The target is a DUF4276 family protein from Chloroflexota.

Target sequence: MPRFVPCGSRETAYKDFCRAIESGETALLLVDAEELVTVPGPWQHLRSSDNWIPPRSTTDDHCHLMVQVMESWFLADTAALKSYFGQGFRERALPKDPQIERIPKRDVETRLEQATRGTSKGTYSEGKHSFEILAELDPAKVREKSPYAERLFSTLKKYCQP

Starting minibinder: MIRLRIEDEDPRRVAGLILLIIIYLLQVSGRRGSRRERRRAVERVRERLLDDFRRYPGDDFDFRFELR

Co-folded model of the target and the binder:
């Protein structure tokens, strides 16, 4: 089982990851992509978006993205959203594109608000709702719909096998 | 031991991500015996973290959960 290290902001997460690698730790980095990934690998994407360079001894296997944001993963399992928000959830307000990594961050945010504002739980709020939604998501559905999620989960599986 | 370093703008976001990953790893692991036993272990972890979340909403939520 891996250890999980919450690192604060994007910049702090990157800096702490670099320090961990320099100290000889086996470490992985996970951040939101924030935009469409149009390049072959996550470090190339983060070079463009954040001007980050991989530490000397690292590869793309050390770097992982949620594409385009964590909430994009909810769109892989709309049954979980419907179950969580209950009556008043407007599934038809959600983005229609089955390729969830292509849906812009702004659209994910706007459409989640539109789909949920009529529910007794209220309009989607990360601080209010994200934990319970993530607790109900099916990892298999997220992996199927998000190649970057599949990439993350497969990497973690390899490190956790005997 | 590997360490996954996660952007953490909201403690409940990171706790939810950790739970989702733990659920996946338990589902694919052979370490806990039968398929039925793995499902029960996942449900216990889910229930425990949900109870902690409901008990400590907002800034008081503790996301330093470890499996034993």
């Amino acid at each position: 089982m891996p250890r999980f290290v919450p690192c604060g902001s994007r910049e702090t997460a990157y800096k702490d990851f670099c320090r961990a690698i320099e100290s000889g730790e086996t470490a992985l980095l996970l951040v939101d992509a924030e935009e469409l990934v149009t390049v072959p690998g996550p470090w190339q994407h983060l070079r463009s978006s954040d001007n980050w360079i991989p530490p000397r001894s690292t590869t793309d296997d050390h770097c992982h993205l949620m594409v385009q944001v964590m909430e994009s993963w909810f769109l892989a399992d709309t049954a979980a959203l419907k179950s969580y928000f209950g009556q008043g959830f407007r599934e038809r307000a959600l983005p229609k594109d089955p390729q969830i990594e292509r849906i812009p961050k702004r659209d994910v945010e706007t459409r989640l608000e539109q789909a949920t504002r009529g529910t007794s739980k209220g309009t989607y709020s990360e601080g209010k709702h994200s934990f319970e939604i993530l607790a109900e998501l099916d990892p298999a559905k997220v992996r199927e719909k998000s190649p970057y999620a599949e990439r993350l989960f497969s990497t973690l599986k390899k490190y956790c096998q005997p | 031991m590997i360490r996954l370093r996660i952007e953490d703008e909201d403690p409940r976001r990171v706790a939810g991500l950790i739970l989702l990953i733990i659920i996946y790893l338990l589902q694919v692991s052979g370490r806990r015996g039968s398929r039925r036993e793995r499902r029960r272990a996942v449900e216990r972890v889910r229930e425990r973290l949900l109870d902690d979340f409901r008990r400590y909403p907002g800034d008081d939520f503790d996301f330093r959960f470890e499996l034993r």

All structures and mutation effects described here come from computation, and none has been measured in the lab.

Trial 1 introduces Ile6Val, Arg12Glu and Val14Ala into the binder, and it ranks about the same as the start. Val6 keeps the strand's backbone hydrogen bonds to target Val5 and Cys7. In the first helix, Glu12 trades a hydrogen bond to the target's Gly127 backbone for packing against Gly127 and Phe131, while the smaller Ala14 nearly loses touch with target Pro6. Gains and losses may be cancelling. The starting sequence remains the working design.

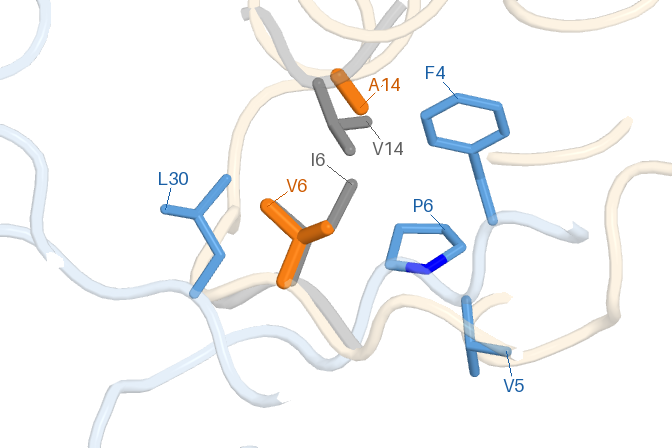
Ile6Val and Val14Ala, with old side chains in gray, new ones in orange, and target Phe4, Val5, Pro6 and Leu30 in blue. In every panel, a dashed line is a polar contact in that particular model; some don't hold up in repeat predictions, and the text doesn't count them.

Trial 2, Val14Arg, is strongly disfavored by the calculation. Val14 rests against target Pro6, and with arginine there the binder cannot be placed reliably. A long, charged side chain probably does not fit this small nonpolar contact.

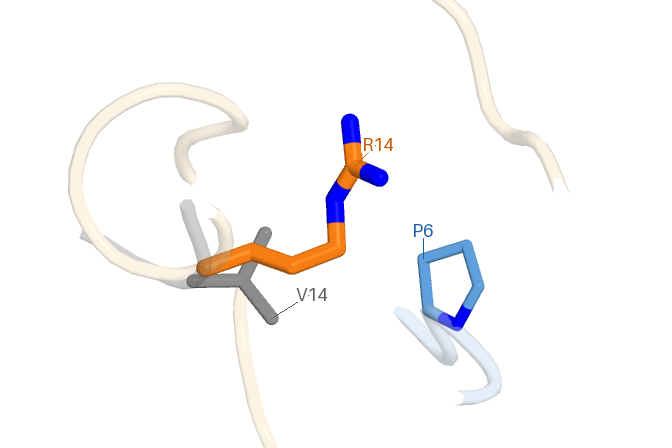
Val14Arg beside target Pro6.

Trial 3 combines Ile2Asn, Leu19Phe and Phe53Asn, and ranks far worse. In the working design, Ile2 packs against target Pro2, Thr26, Leu28 and Tyr159, and Leu19 against target Phe131 and Ala135. Phe53, in the binder's second helix, has no consistent target contact. The variant gives no dependable complex, so lost hydrophobic packing, crowding and a disturbed binder fold all remain possible causes.

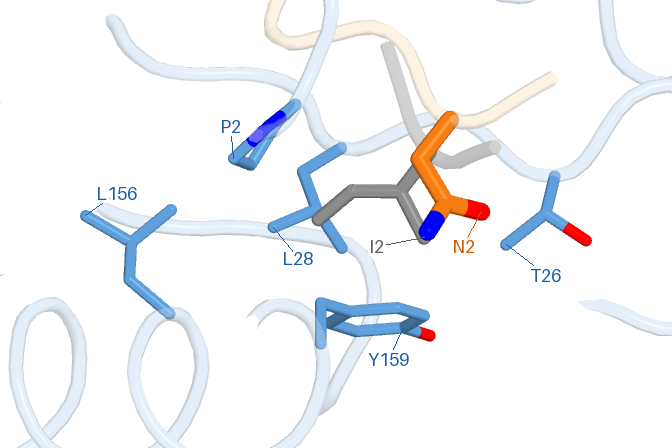
Ile2Asn among target Pro2, Thr26, Leu28, Leu156 and Tyr159.

Trial 4, Arg12Phe with Asp59Glu, gives a better predicted binder. Phe12 gives up the hydrogen bond to target Gly127 and only grazes that residue, Ser130 and Phe131. Glu59, in a binder loop, now brushes target Pro6, and binder Glu9 settles against target Gly8 and Ser9. These light contacts do not reveal which mutation helps. Both enter the working design.

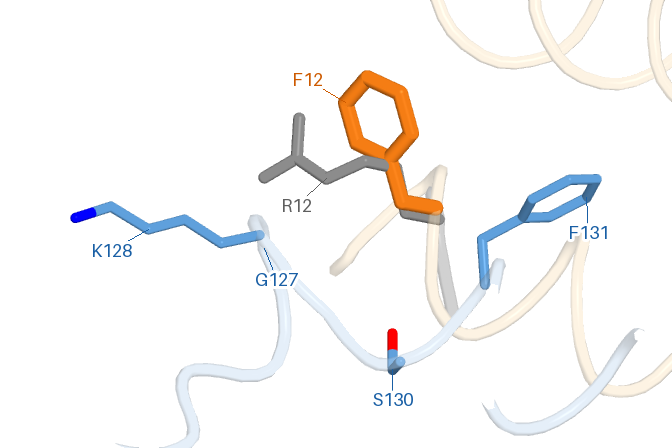
Arg12Phe near target Gly127, Ser130 and Phe131.

Trial 5 makes Leu17Pro and Pro57Ala, which the calculation strongly disfavors. No reliable binding mode emerges. Binder Leu17 normally lies against target Met66 and Trp73, whereas binder Pro57 has no regular partner on the target. Proline at position 17 is the likelier culprit, since it would remove that packing and disrupt the helix backbone, but it is not tested alone.

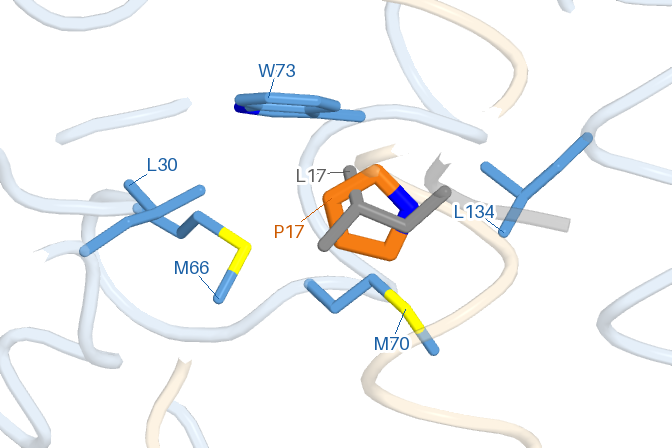
Leu17Pro with target Met66, Met70 and Trp73.

Trial 6 brings Ile2Gln, Arg31Trp and Asp60Thr, and is a much poorer predicted binder. Gln2 keeps the backbone hydrogen bond to target Arg3 but loses the packing against target Pro2 and Leu28. Binder position 31 still has no lasting contact, and position 60 still touches target Val5. Together with trial 3, this suggests that position 2 needs a hydrophobic side chain, though neither trial isolates it.

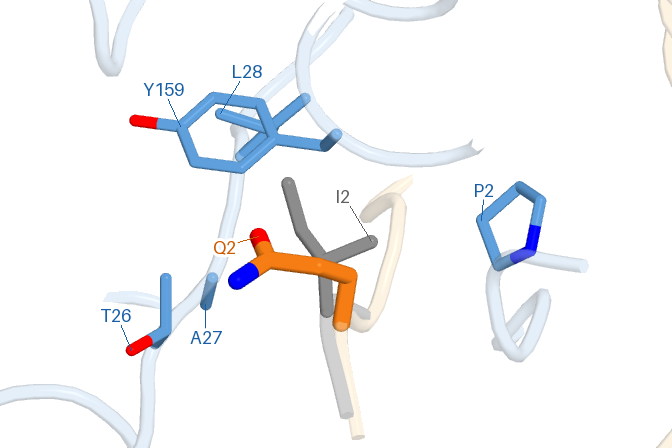
Ile2Gln among target Pro2, Thr26, Leu28 and Tyr159.

Trial 7, with Glu7Ala, Arg13Lys and Asp60Arg, is favored by the calculation. Ala7 sacrifices a salt bridge to target Arg10, but removes a negative charge near target Asp32 and Glu34 and keeps the backbone pairing with target Leu30. Lys13 retains salt bridges to target Glu71 and Glu126 while losing the one to Asp32. Arg60 leaves target Val5 to form a salt bridge with target Asp16. A better charge match to these acidic patches is a plausible explanation, and all three mutations are carried forward.

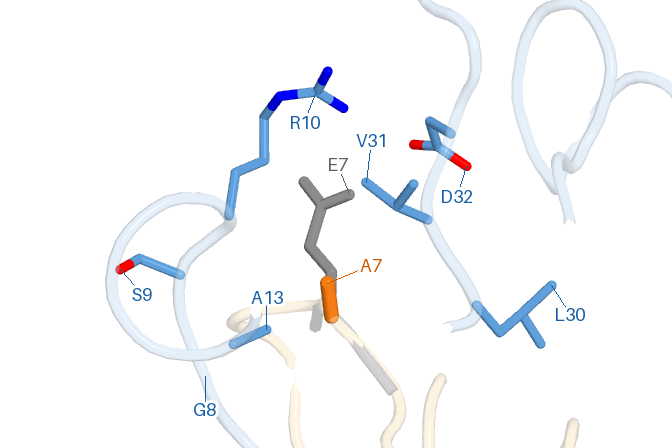
Glu7Ala near target Arg10, Leu30, Val31 and Asp32.

Trial 8 tests Phe12Glu alone, and it ranks better. Where phenylalanine only skimmed the surface, Glu12 packs against target Gly127 and Phe131, and binder Leu25 regains a contact with target Cys160. The flexible glutamate may lie against the target more easily while leaving its charge in water. It joins the working design. Glu12 also appeared in trial 1, where the accompanying mutations may have masked a benefit.

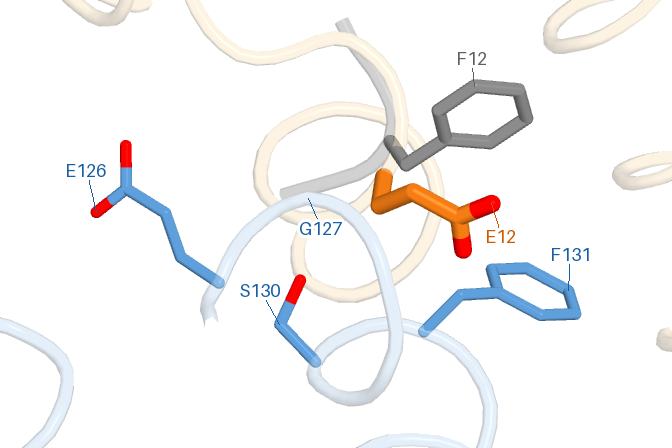
Phe12Glu beside target Glu126, Gly127, Ser130 and Phe131.

Trial 9, Arg5Tyr, yields a poorer predicted binder. Tyrosine preserves the strand's backbone bonds and adds packing against target residues including Ala20, Ala27 and Leu29. However, the salt bridge to target Glu25 becomes a hydrogen bond, and binder Leu4 and Ile21 lose contact with target Leu156 and Phe153, respectively. The ring's extra packing apparently does not repay these losses.

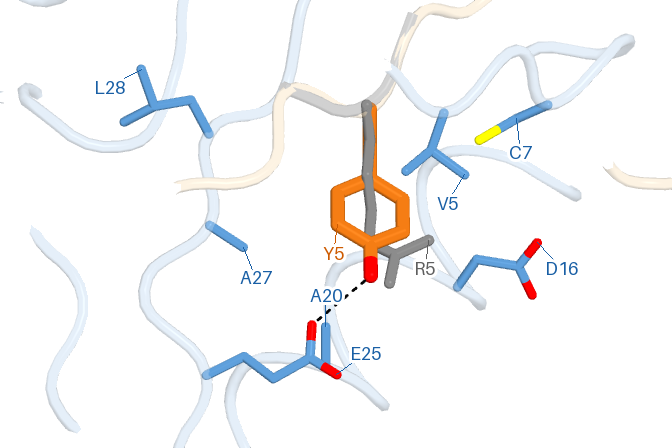
Arg5Tyr with target Val5, Cys7, Ala20 and Glu25.

Trial 10 pairs Arg5Tyr with Ile6Leu and ranks about level with the working design, which stays unchanged. Tyr5 again replaces the salt bridge to target Glu25 with a hydrogen bond. Leu6 keeps its backbone pairing and also reaches target Phe4. Since tyrosine alone ranked worse, leucine seems to compensate, perhaps through that added hydrophobic contact.

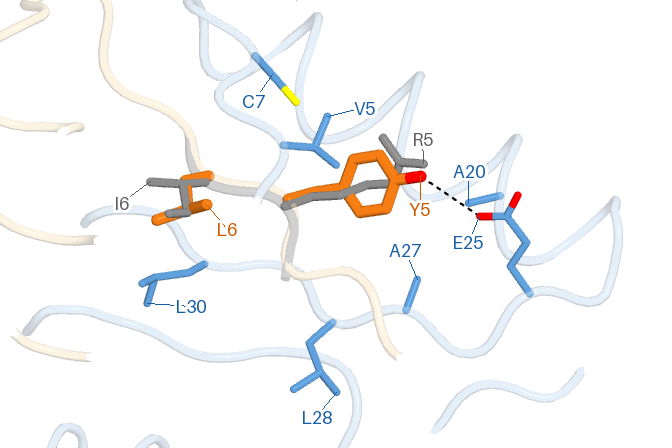
Arg5Tyr and Ile6Leu alongside target Val5, Cys7, Glu25 and Leu30.

Trial 11 makes Asp10Pro and Arg60Leu, and the calculation disfavors the pair. Pro10 still touches target Glu126 but loses the hydrogen bond to the target's Gly127 backbone. Leu60 rests on target Val5 and cannot keep the salt bridge to target Asp16. The missing charge pair may be responsible, although proline could also strain its loop.

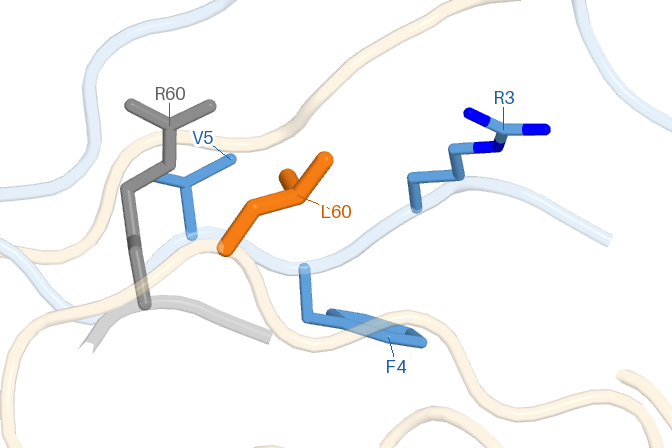
Arg60Leu near target Arg3, Phe4 and Val5, with the old binder superimposed on the new pose.

Trial 12, Asp10Ser, leaves the ranking essentially unchanged and is not kept. Serine removes a like charge next to target Glu126 but also loses the hydrogen bond to target Gly127. These effects may balance, or both may be minor. Either way, losing that bond seems insufficient to explain trial 11.

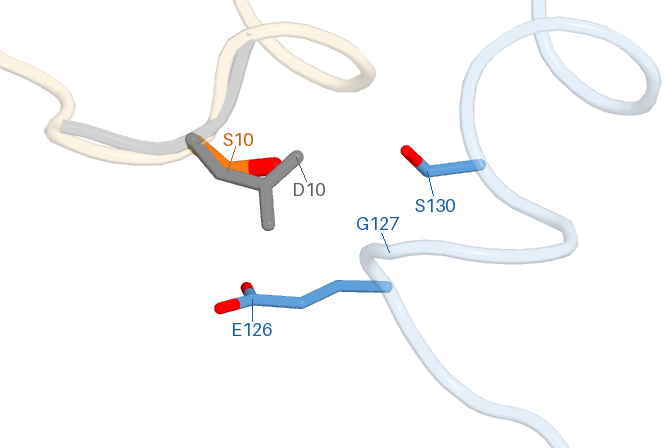
Asp10Ser beside target Glu126, Gly127 and Ser130.

Trial 13, Ala7Phe with Asp8Leu, ranks far worse. At the end of the binder's strand, Ala7 pairs with the backbone of target Leu30 and touches target Val31, while Asp8 pairs with target Gly8. The variant has no trustworthy docked structure. Bulkier side chains may prevent the close approach that this backbone pairing requires.

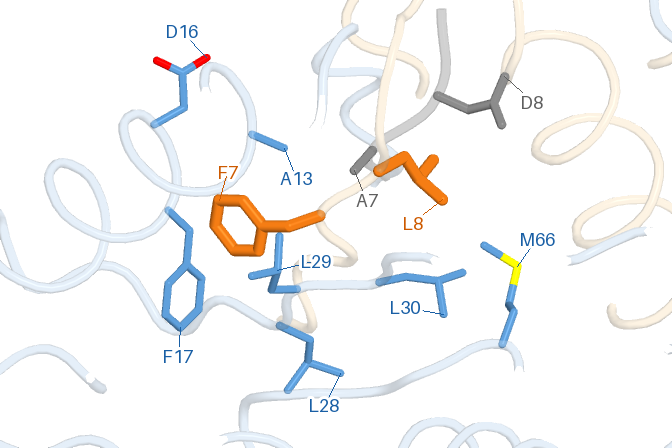
Ala7Phe and Asp8Leu overlaid on the earlier design's pose, with target Ala13, Phe17, Leu30 and Met66.

Trial 14 introduces Arg3Glu and Tyr24Lys, giving a much poorer predicted binder. Binder Arg3 lies near both Arg3 and Glu25 of the target, so reversing its charge could exchange one repulsion for another. Binder Tyr24 packs against target Pro139, Arg143, Phe153 and Lys157, where lysine would put a positive charge in an already basic patch. With no reliable pose for the variant, neither explanation can be singled out.

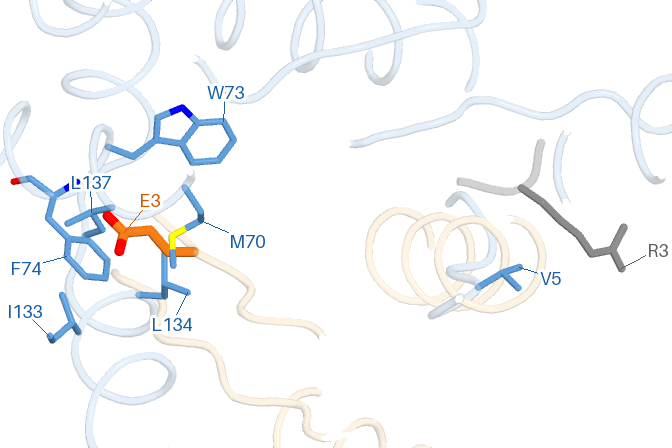
Arg3Glu overlaid on the earlier design's pose, with target Val5, Met70, Trp73 and Leu134.

Trial 15, Ile18Tyr, is strongly disfavored by the calculation. Both side chains pack against target Phe4, but with tyrosine, binder Arg3, Leu4 and Ile22 lose contact with target Glu25, Leu156 and Met1, respectively. The contacts only partly explain so large a drop. The bigger, more polar ring may wedge the helix out of position.

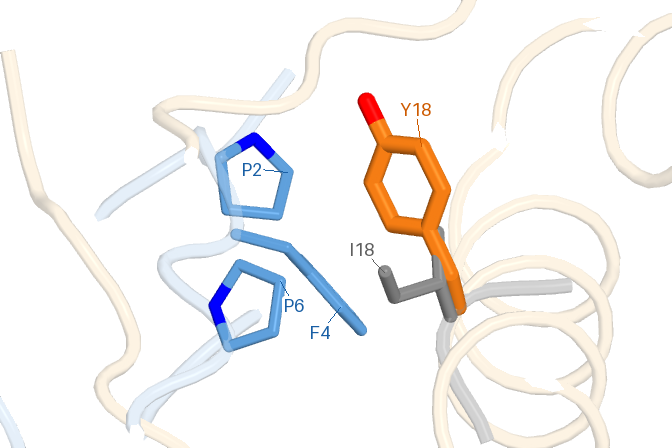
Ile18Tyr beside target Pro2, Phe4 and Pro6.

Trial 16 combines Arg5Met and Asp62Tyr, and ranks worse. Met5 adds packing against target Asp16, Ala20 and Ala27 but loses the salt bridge to target Glu25. Tyr62, in a binder loop, touches target Arg3 and Val5 but forfeits the salt bridge to that arginine. As in trial 9, extra packing seems a poor substitute for charge pairing, though the two mutations are not separated.

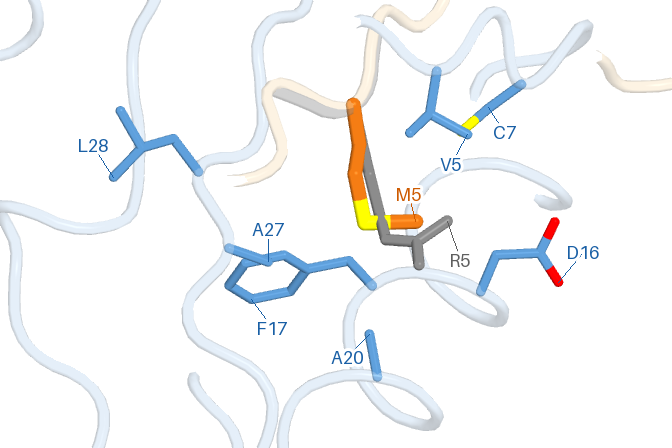
Arg5Met among target Val5, Cys7, Asp16, Phe17 and Ala20.

The best design overall is the working design from trial 8. It carries Glu7Ala, Arg12Glu, Arg13Lys, Asp59Glu and Asp60Arg, and is a far better predicted binder than the start.

Final sequence: MIRLRIADEDPEKVAGLILLIIIYLLQVSGRRGSRRERRRAVERVRERLLDDFRRYPGERFDFRFELR

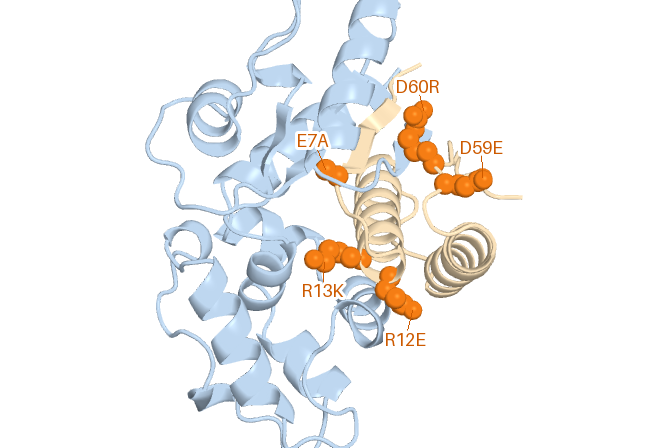
The final complex, with the target in pale blue, the binder in pale orange, and side chains that differ from the start as orange spheres.

For this target, the predictions favor a binder strand that pairs along both edges: binder residues 2 to 8 make backbone hydrogen bonds with the target's Arg3 to Gly8 on one side and Thr26 to Leu30 on the other. Hydrophobic Ile2 and Leu4 accompany that pairing. The binder's first helix supplies a largely nonpolar face, with Leu17 and Leu20 against target Trp73, Ile18 and Ile21 against target Phe4, and Tyr24 against target Phe153. Single mutations give the clearest support for keeping compact aliphatic residues at positions 14 and 18.

Around this core, the predictions favor matched charges: binder Arg5 with target Glu25 and, on less direct evidence, binder Lys13, Arg60 and Asp62 with target Glu71/Glu126, Asp16 and Arg3, respectively. Glutamate is preferred to phenylalanine at binder position 12, alanine suits position 7, and positions 6 and 10 appear to tolerate modest substitutions.

The predictions argue most directly against arginine at position 14 and tyrosine at 18. The combined mutations also suggest avoiding polar residues at 2, bulk at 7 and 8, proline within the first helix, and lysine at 24, as well as giving up a salt bridge simply to gain more packing.